# A nanobody against a DUF3168 domain-containing protein

Our target is a DUF3168 domain-containing protein from Hyphomicrobiales.

Here is its sequence: MASPEAFDVIVDQIADRWTTTPVVFENDAFDLPETPAPFIYVEVFGDFFGQASIGDEPRDNNLWREGGQADFHVMTPNGTGSREARSLASQIAGLFRGQDIAGVSFLDASIGAGDPGRAFAGYYAMTATVNFERDE

And here is the starting nanobody, numbered, like the target, sequentially along its chain: QVQLVESGGGLVRPGGSLRLSCAASGSTISSYYMGWYRQAPGKQRELVARISTSGHINYADSVKGRFTISRDNAKNAVYLQMNSLKPEDTAVYYCNALSISGGLSTYWGQGTQVTVSS

Backbone model:
Amino acid sequence: MASPEAFDVIVDQIADRWTTTPVVFENDAFDLPETPAPFIYVEVFGDFFGQASIGDEPRDNNLWREGGQADFHVMTPNGTGSREARSLASQIAGLFRGQDIAGVSFLDASIGAGDPGRAFAGYYAMTATVNFERDE
Amino acid sequence: QVQLVESGGGLVRPGGSLRLSCAASGSTISSYYMGWYRQAPGKQRELVARISTSGHINYADSVKGRFTISRDNAKNAVYLQMNSLKPEDTAVYYCNALSISGGLSTYWGQGTQVTVSS
């Protein structure tokens, strides 16, 4: 699980910049609409790595770097092809890729067929993955 | 649905202080991320400060050390103490509530003008 700090930065950027589709986060009681329509399901992962663990004065610095990824699963109705999903995935990745936002550096992005950790019947998944890091 | 009403804006000289208040109604704020945003003429709205449901706080770099966000869940209110004000802080300030439960939802107040005369 990503830190609250990294997660909150992702939440803020989406809330501030994304109006195209609904957005759903992990462990949310989101009810699918009766008529399928595009939405984004977000999963965020992260771990901490000690910068001072290189064997130099770790107590003096206590520097930790979080590295992780945000998976933006673009869910589109089955049978509508992949063009819309790919377009939405490119757009959401573009809000993050290559930017420094509130102390989080968003790095490389990739887009491909997705496998979200939660099933959404009647939907095709195209996932934009954006790597990130931050120093604690 | 939560409704948000800002107050406390006004005209102040550089170096002065203001305290903004955001009164919420219609829902308790305990389950919302609460924030202050600002928008100067001709510029995009920007985050000033946000406080999560667990009390985690994020400030814009331009206001760190000068502004303090706080929430009072019992009074259903959020505050922004603004010290050492600069002309660059001139903007309309908006209270904002975010819910990530049941899909991402945002709610905005109508805004309160802050003017720092130079």

All the structures and binding effects that follow are computed predictions, not experimental findings.

## The CDR1 and CDR2 loops

Our first trial gives the binder arginine in place of Tyr33, asparagine in place of Thr53 and histidine in place of Thr106. Tyr33, in CDR1, lies against the target's Asp8 and hydrogen-bonds to it. Thr53, in CDR2, has no lasting contact, and Thr106, in CDR3, grazes the target's Ala15.

Together, the swaps appear detrimental to predicted binding, so the starting design remains our baseline, the best so far. The variant cannot be placed reliably on the target, which leaves no new contacts to explain why.

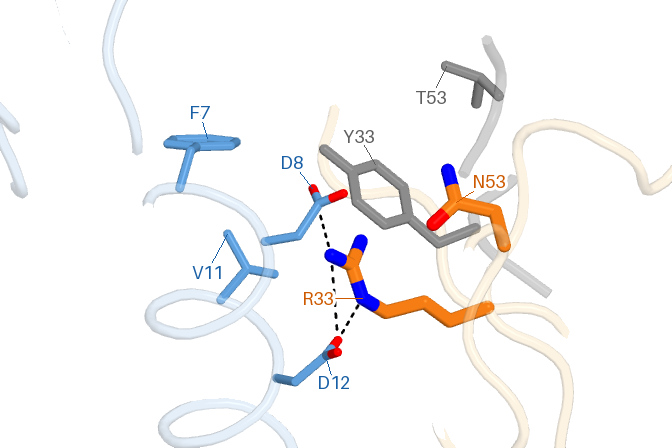
Arginine in place of Tyr33 and asparagine in place of Thr53, with old side chains gray, new ones orange, and the target's Phe7, Asp8, Val11 and Asp12 blue. Dashes in these pictures mark polar contacts in a single prediction; a bond that most other predictions lack is treated as absent in the text.

Trial 2 pairs arginine in place of Tyr33 with aspartate in place of Arg50. That CDR2 arginine forms salt bridges with the target's Asp8 and Asp12, a helical turn apart.

The prediction is a large regression from the baseline, with no dependable binding geometry. Plausibly, aspartate turns attraction to this acidic helix into repulsion, though we never see that swap alone.

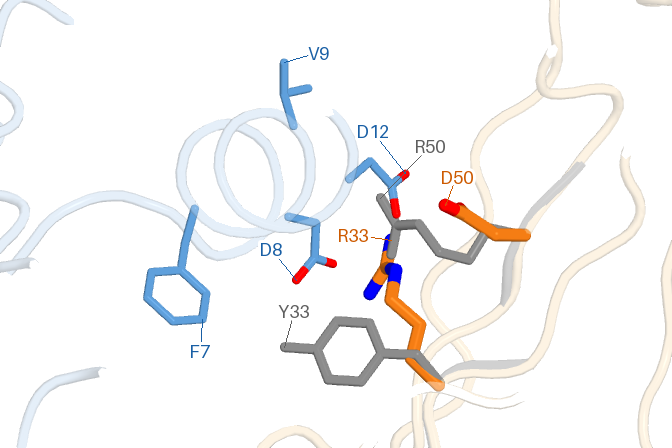
Arginine in place of Tyr33 and aspartate in place of Arg50, overlaid on the earlier pose beside the target's Asp8 and Asp12.

## CDR2 and the hydrophobic side of CDR3

Trial 3 puts serine in place of His56, isoleucine in place of Asn58 and phenylalanine in place of Ile100. In CDR2, His56 hydrogen-bonds to the target's Glu5, and Asn58 brushes its Asp12. In CDR3, Ile100 rests on the target's Phe7, Val11 and Phe25.

Predicted affinity goes up, and all three swaps enter the baseline. Ser56 only skims the target, but Ile58 lies along its Glu5, Asp8 and Val9, while Phe100 covers the same hydrophobic patch as before. The binder's Tyr37 gains hydrogen bonding to the target's Asp12, and its Leu104 loses the target's Ile14. Added nonpolar contact may explain the gain, but we cannot credit any one swap.

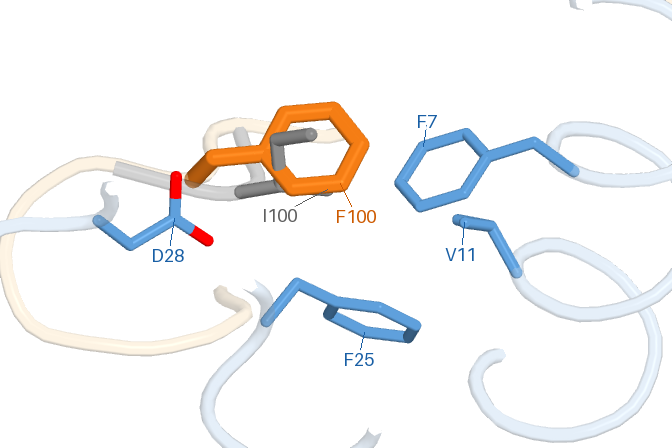
Phenylalanine in place of Ile100, with the target's Phe7, Val11, Phe25 and Asp28.

Trial 4 stays within CDR3: isoleucine in place of Phe100, phenylalanine in place of Leu104 and glutamate in place of Ser105. We have just met Phe100, and Ser105 has no regular partner. Leu104 nestles against the target's Ala15, Val23 and Phe25, pairing backbones with Val23.

In the prediction, this set appears to compromise binding severely, and no clear complex emerges. Isoleucine already served at position 100 in the starting design, so suspicion falls on a ring crowding position 104, or on extra negative charge near an acidic target.

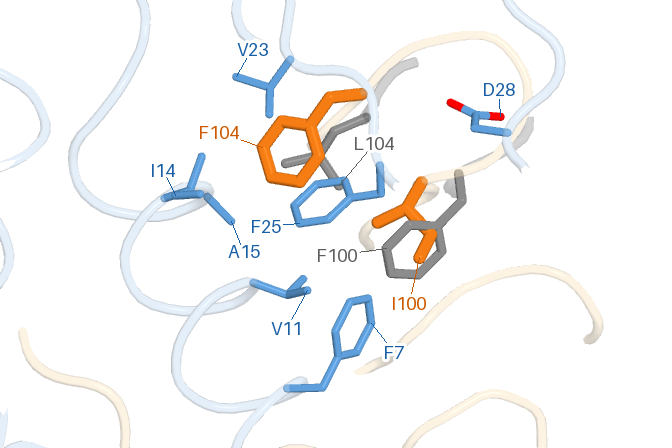
Phenylalanine in place of Leu104 and isoleucine in place of Phe100, with target residues including Val11, Ala15, Val23 and Phe25.

Trial 5 puts tyrosine in place of Leu104, between the target's helix and strand, and phenylalanine in place of Thr106, at the fringe of the target's Ala15.

Should these swaps be made, recognition of the target is expected to deteriorate sharply. The binder's position becomes uncertain. Perhaps the rings are too bulky for this spot.

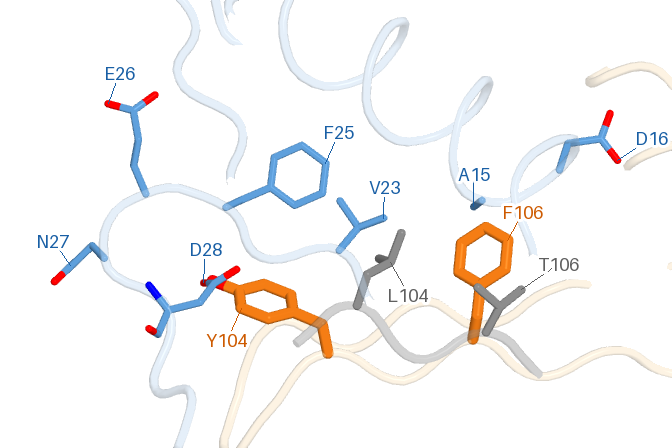
Tyrosine in place of Leu104 and phenylalanine in place of Thr106, overlaid on the earlier pose near the target's Ala15, Asp16, Val23 and Phe25.

## Around the target's Asp8

In trial 6 we have phenylalanine in place of Tyr33 and threonine in place of Tyr59. In this baseline, Tyr33 leans on the target's Asp8 without a hydrogen bond, and Tyr59, in CDR2, just reaches the target's Ala102.

The pair appears highly detrimental to modelled binding, and yields no trustworthy arrangement. The old contacts don't explain so large a loss.

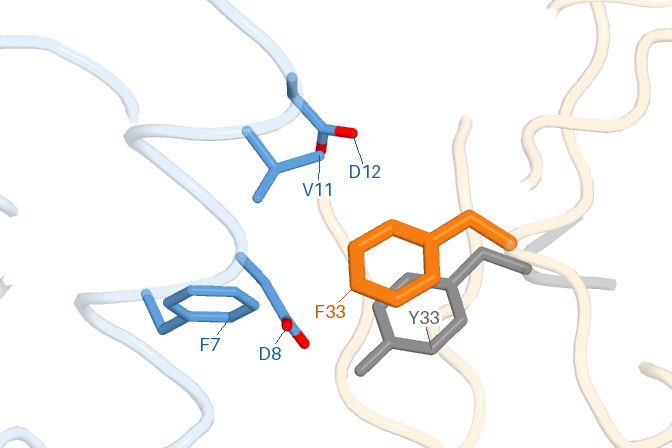
Phenylalanine in place of Tyr33, with the target's Phe7, Asp8, Val11 and Asp12.

Trial 7 brings asparagine in place of Ser52 and isoleucine in place of Phe100. Ser52, in CDR2, makes glancing contact with the target's Asp8, while Phe100 sits on the target's Phe7, Val11 and Phe25.

The computed result is an improvement on the baseline, so we carry both forward. Asn52 now hydrogen-bonds to the target's Asp8, and Ile100 keeps the target's Phe7 and Phe25 but not Val11. The binder's Leu104 regains the target's Ile14, and its Thr106 settles against the target's Ala15. Asparagine's longer reach is an appealing explanation, although the CDR3 adjustments could matter too.

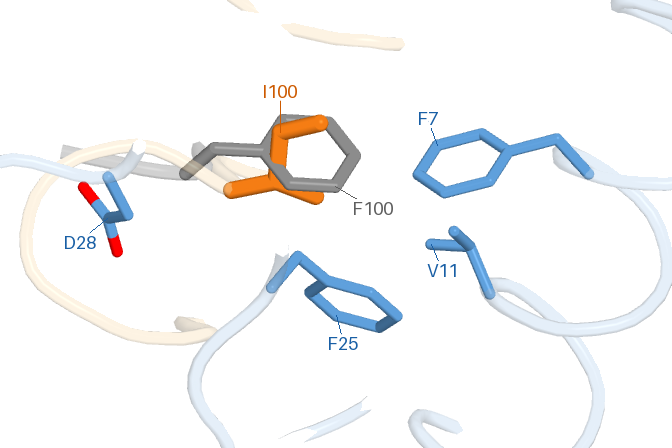
Isoleucine in place of Phe100, with the target's Phe7, Val11, Phe25 and Asp28.

## CDR3 near the target's Ala15

Trial 8 puts phenylalanine in place of Leu98, arginine in place of Gly102 and methionine in place of Leu104. Leu98 touches the target's Asp12 and Ala15, and the Gly102 backbone hydrogen-bonds to the target's Asp28. Leu104 sits among the target's Ile14, Ala15, Val23 and Phe25.

Predicted affinity goes down steeply, with no convincing fit to inspect. The loop may need its compact leucines, its flexible glycine, or both.

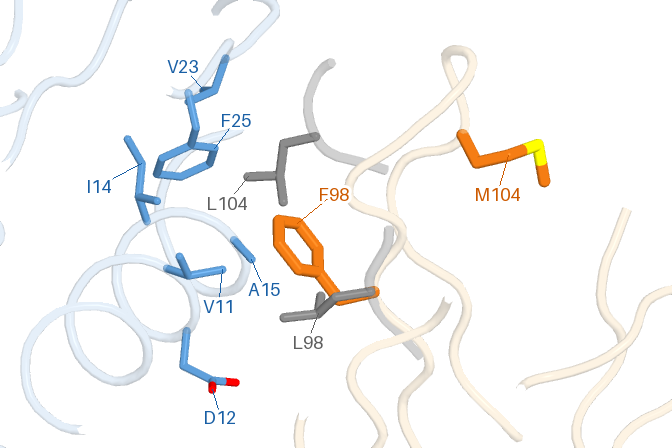
Methionine in place of Leu104 and phenylalanine in place of Leu98, overlaid on the earlier pose with the target's Asp12, Ile14, Ala15, Val23 and Phe25.

Trial 9 has alanine in place of Asn52, arginine in place of Ser105 and tyrosine in place of Thr106. Asn52 bonds to the target's Asp8, Thr106 rests on the target's Ala15, and Ser105 still lacks a steady partner.

By the calculation, these swaps appear to compromise binding badly, and the binding mode is unresolved. Alanine cannot make the side-chain hydrogen bond, and a ring at position 106 may crowd the helix. Histidine and phenylalanine there also accompanied losses, though never alone.

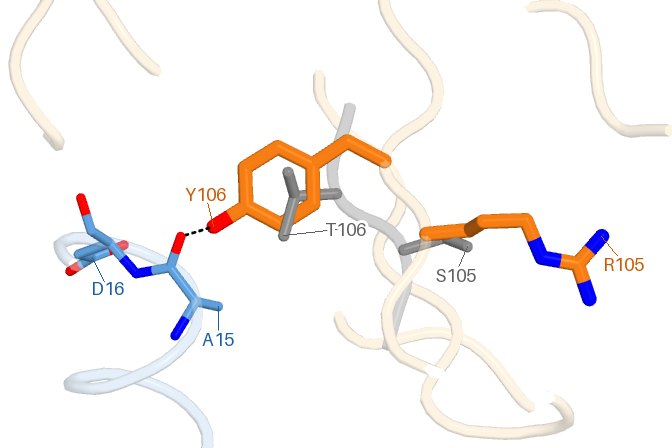
Tyrosine in place of Thr106 and arginine in place of Ser105, with the target's Ala15 and Asp16.

## The start of the target's helix and the adjoining patch

Trial 10 puts glutamine in place of Tyr33, leucine in place of Ile58 and asparagine in place of Tyr59. Tyr33 now only brushes the target's Phe7 and Asp8, Ile58 lies along its Glu5, Asp8 and Val9, and Tyr59 grazes its Ala102.

With these swaps, recognition is predicted to deteriorate greatly, and the variant finds no well-defined seat. Isoleucine's shape may matter, or the tyrosines may support the binder's own loops.

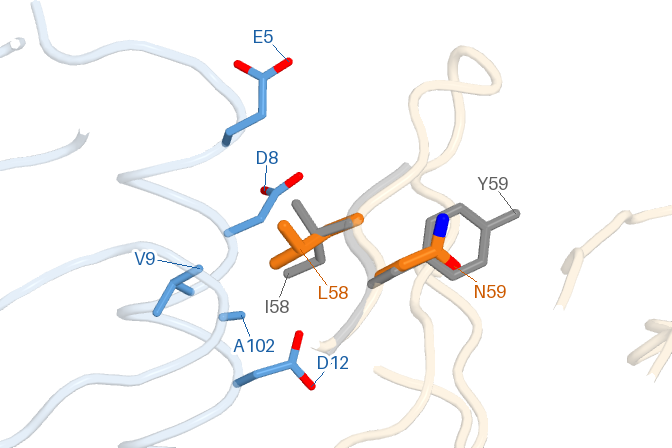
Leucine in place of Ile58 and asparagine in place of Tyr59, overlaid on the earlier pose with the target's Glu5, Asp8, Val9, Asp12 and Ala102.

Trial 11 combines aspartate in place of Ser31 with phenylalanine in place of Ile100. Ser31, in CDR1, makes no consistent contact, and Ile100 touches the target's Phe7 and Phe25.

The pair appears beneficial to predicted binding and joins the baseline. Asp31 finds no partner either, while Phe100 meets the target's Val11, Phe25 and Asp28. The backbones of the binder's Gly102 and Gly103 release the target's Asp28, and Gly102 bonds to the target's Ala29 backbone instead. The binder's Thr106 eases off the target's Ala15.

Notice that position 100 has now changed in both directions within improving trials. Its preference may depend on context, or the accompanying swaps may supply the gains.

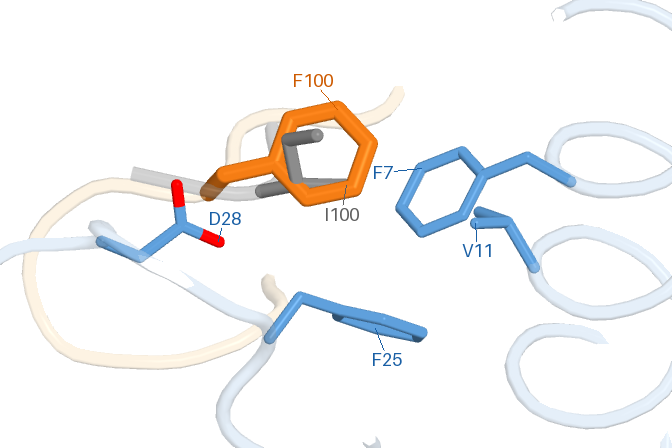
Phenylalanine in place of Ile100, beside the target's Phe7, Val11, Phe25 and Asp28.

## CDR2 along the acidic face

Trial 12 puts tyrosine in place of Asn52, which bonds to the target's Asp8, and lysine in place of Ile58, which covers the target's Glu5, Asp8 and Val9.

We get a large predicted regression from the baseline. Tyr52 leans on the target's Asp8 and hydrogen-bonds to its Asp12, with which Lys58 forms a salt bridge. But the binder's Tyr37 loses its hydrogen bonding to that same Asp12, and its Arg50 no longer presses against it. The newcomers seem to compete for an aspartate that is already well served, while giving up isoleucine's contacts.

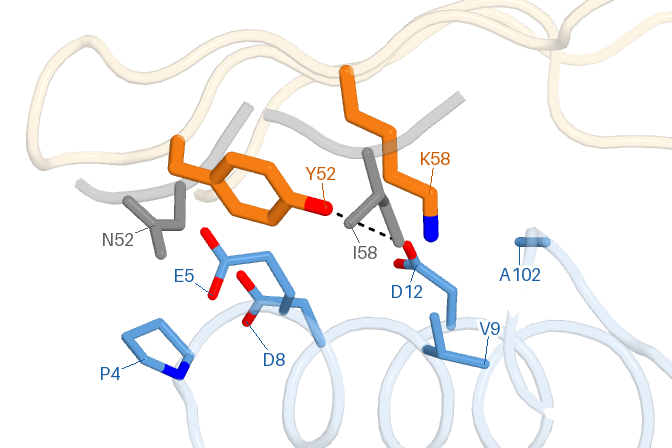
Lysine in place of Ile58 and tyrosine in place of Asn52, with the target's Glu5, Asp8, Val9 and Asp12.

Trial 13 has threonine in place of Tyr33, asparagine in place of Arg50 and histidine in place of Ile57. Tyr33 is again hydrogen-bonded to the target's Asp8, Arg50 forms a salt bridge with its Asp12, and Ile57 skims its Glu5.

Predicted affinity falls a long way, and no reliable complex is found. Losing the salt bridge is a likely contributor, since both trials that remove Arg50 fare poorly, but both also replace Tyr33.

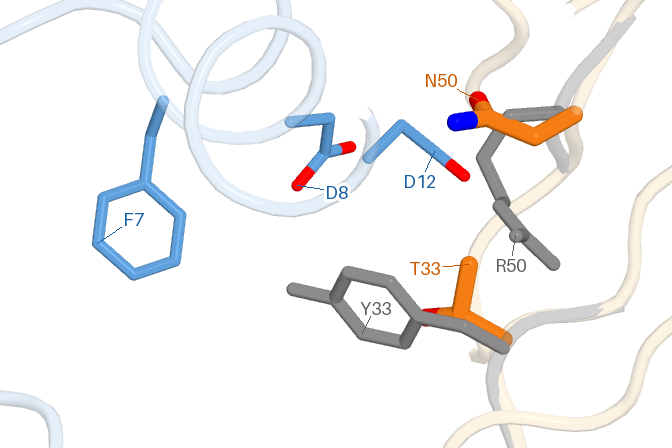
Threonine in place of Tyr33 and asparagine in place of Arg50, overlaid on the earlier pose with the target's Phe7, Asp8 and Asp12.

Trial 14 puts lysine in place of Tyr33 and leucine in place of Ile58. Both old residues touch the target's Asp8, and Ile58 also meets its Glu5 and Val9.

As modelled, the pair appears to compromise binding heavily. Lys33 makes a salt bridge with the target's Asp8, but Leu58 merely grazes the target's Asp12, where the binder's Tyr37 and Arg50 each lose some contact. The binder's Arg45 and Trp108 gain contact with the target's Asp16, and its Thr106 with the target's Ala15. Apparently these additions cannot repay a looser fit earlier along the helix.

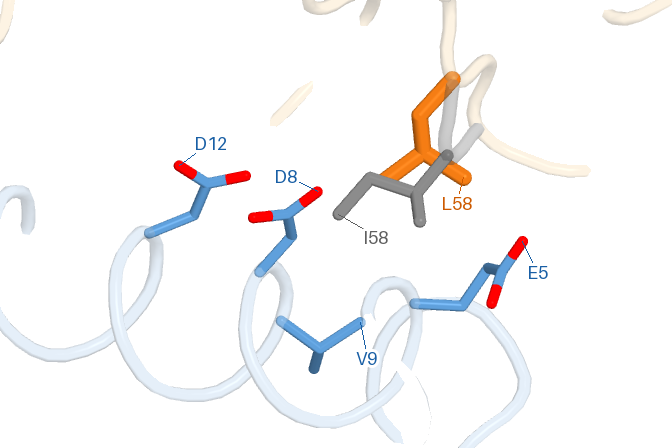
Leucine in place of Ile58, with the target's Glu5, Asp8, Val9 and Asp12.

Trial 15 brings proline in place of Ser56 and valine in place of Tyr59. Ser56 lightly touches the target's Pro4 and Glu5, and Tyr59 the target's Ala102.

Should we make these swaps, recognition is expected to deteriorate severely. Neither new residue holds a contact, and losing such faint ones hardly explains the drop. Perhaps CDR2 changes shape.

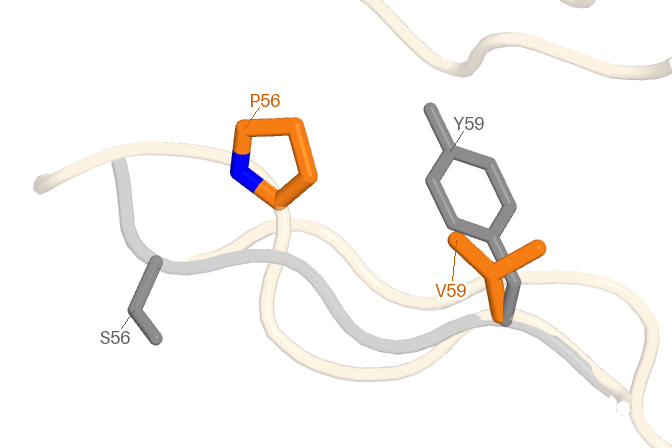
Proline in place of Ser56 and valine in place of Tyr59, with the old binder overlaid on the new pose and no target residue near enough to draw.

## The whole interface

The best design, then, comes from trial 11, with a confidently modelled interface and far better predicted binding than the start. It carries aspartate in place of Ser31, asparagine in place of Ser52, serine in place of His56, isoleucine in place of Asn58 and phenylalanine in place of Ile100.

Here is its sequence: QVQLVESGGGLVRPGGSLRLSCAASGSTISDYYMGWYRQAPGKQRELVARINTSGSIIYADSVKGRFTISRDNAKNAVYLQMNSLKPEDTAVYYCNALSFSGGLSTYWGQGTQVTVSS

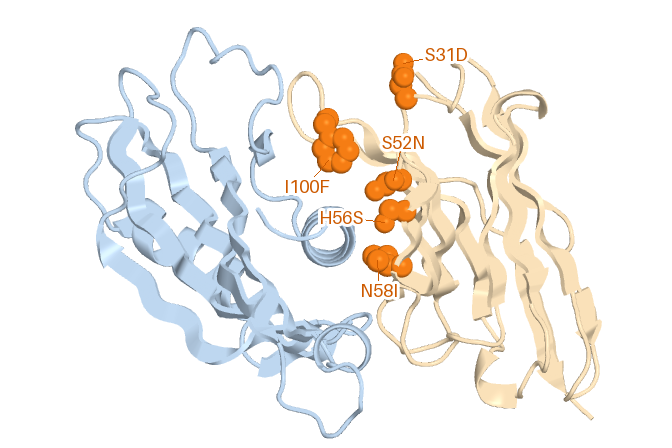
The final complex, with the target pale blue, the binder pale orange and side chains that differ from the start as orange spheres.

So what does this target want? Along its acidic helix, the predictions favor well-placed hydrogen-bond donors and arginines. The binder's Tyr33 and Asn52 serve the target's Asp8, its Tyr37 and Arg50 serve the target's Asp12, and its framework Gln44 and Arg45 engage the target's Asp16 and Arg17 region.

They also favor hydrophobic side chains of a particular shape on the binder: isoleucine at 58, leucines at 98 and 104, and phenylalanine or isoleucine at 100, with backbone hydrogen bonds from Gly102 and Leu104 anchoring CDR3.

They disfavor replacing the binder's Tyr33, Arg50 or Tyr59, putting rings at 104 or 106, and trading a close fit for a new salt bridge. Every trial combines swaps, so these are patterns across predictions, and no single position's effect is isolated.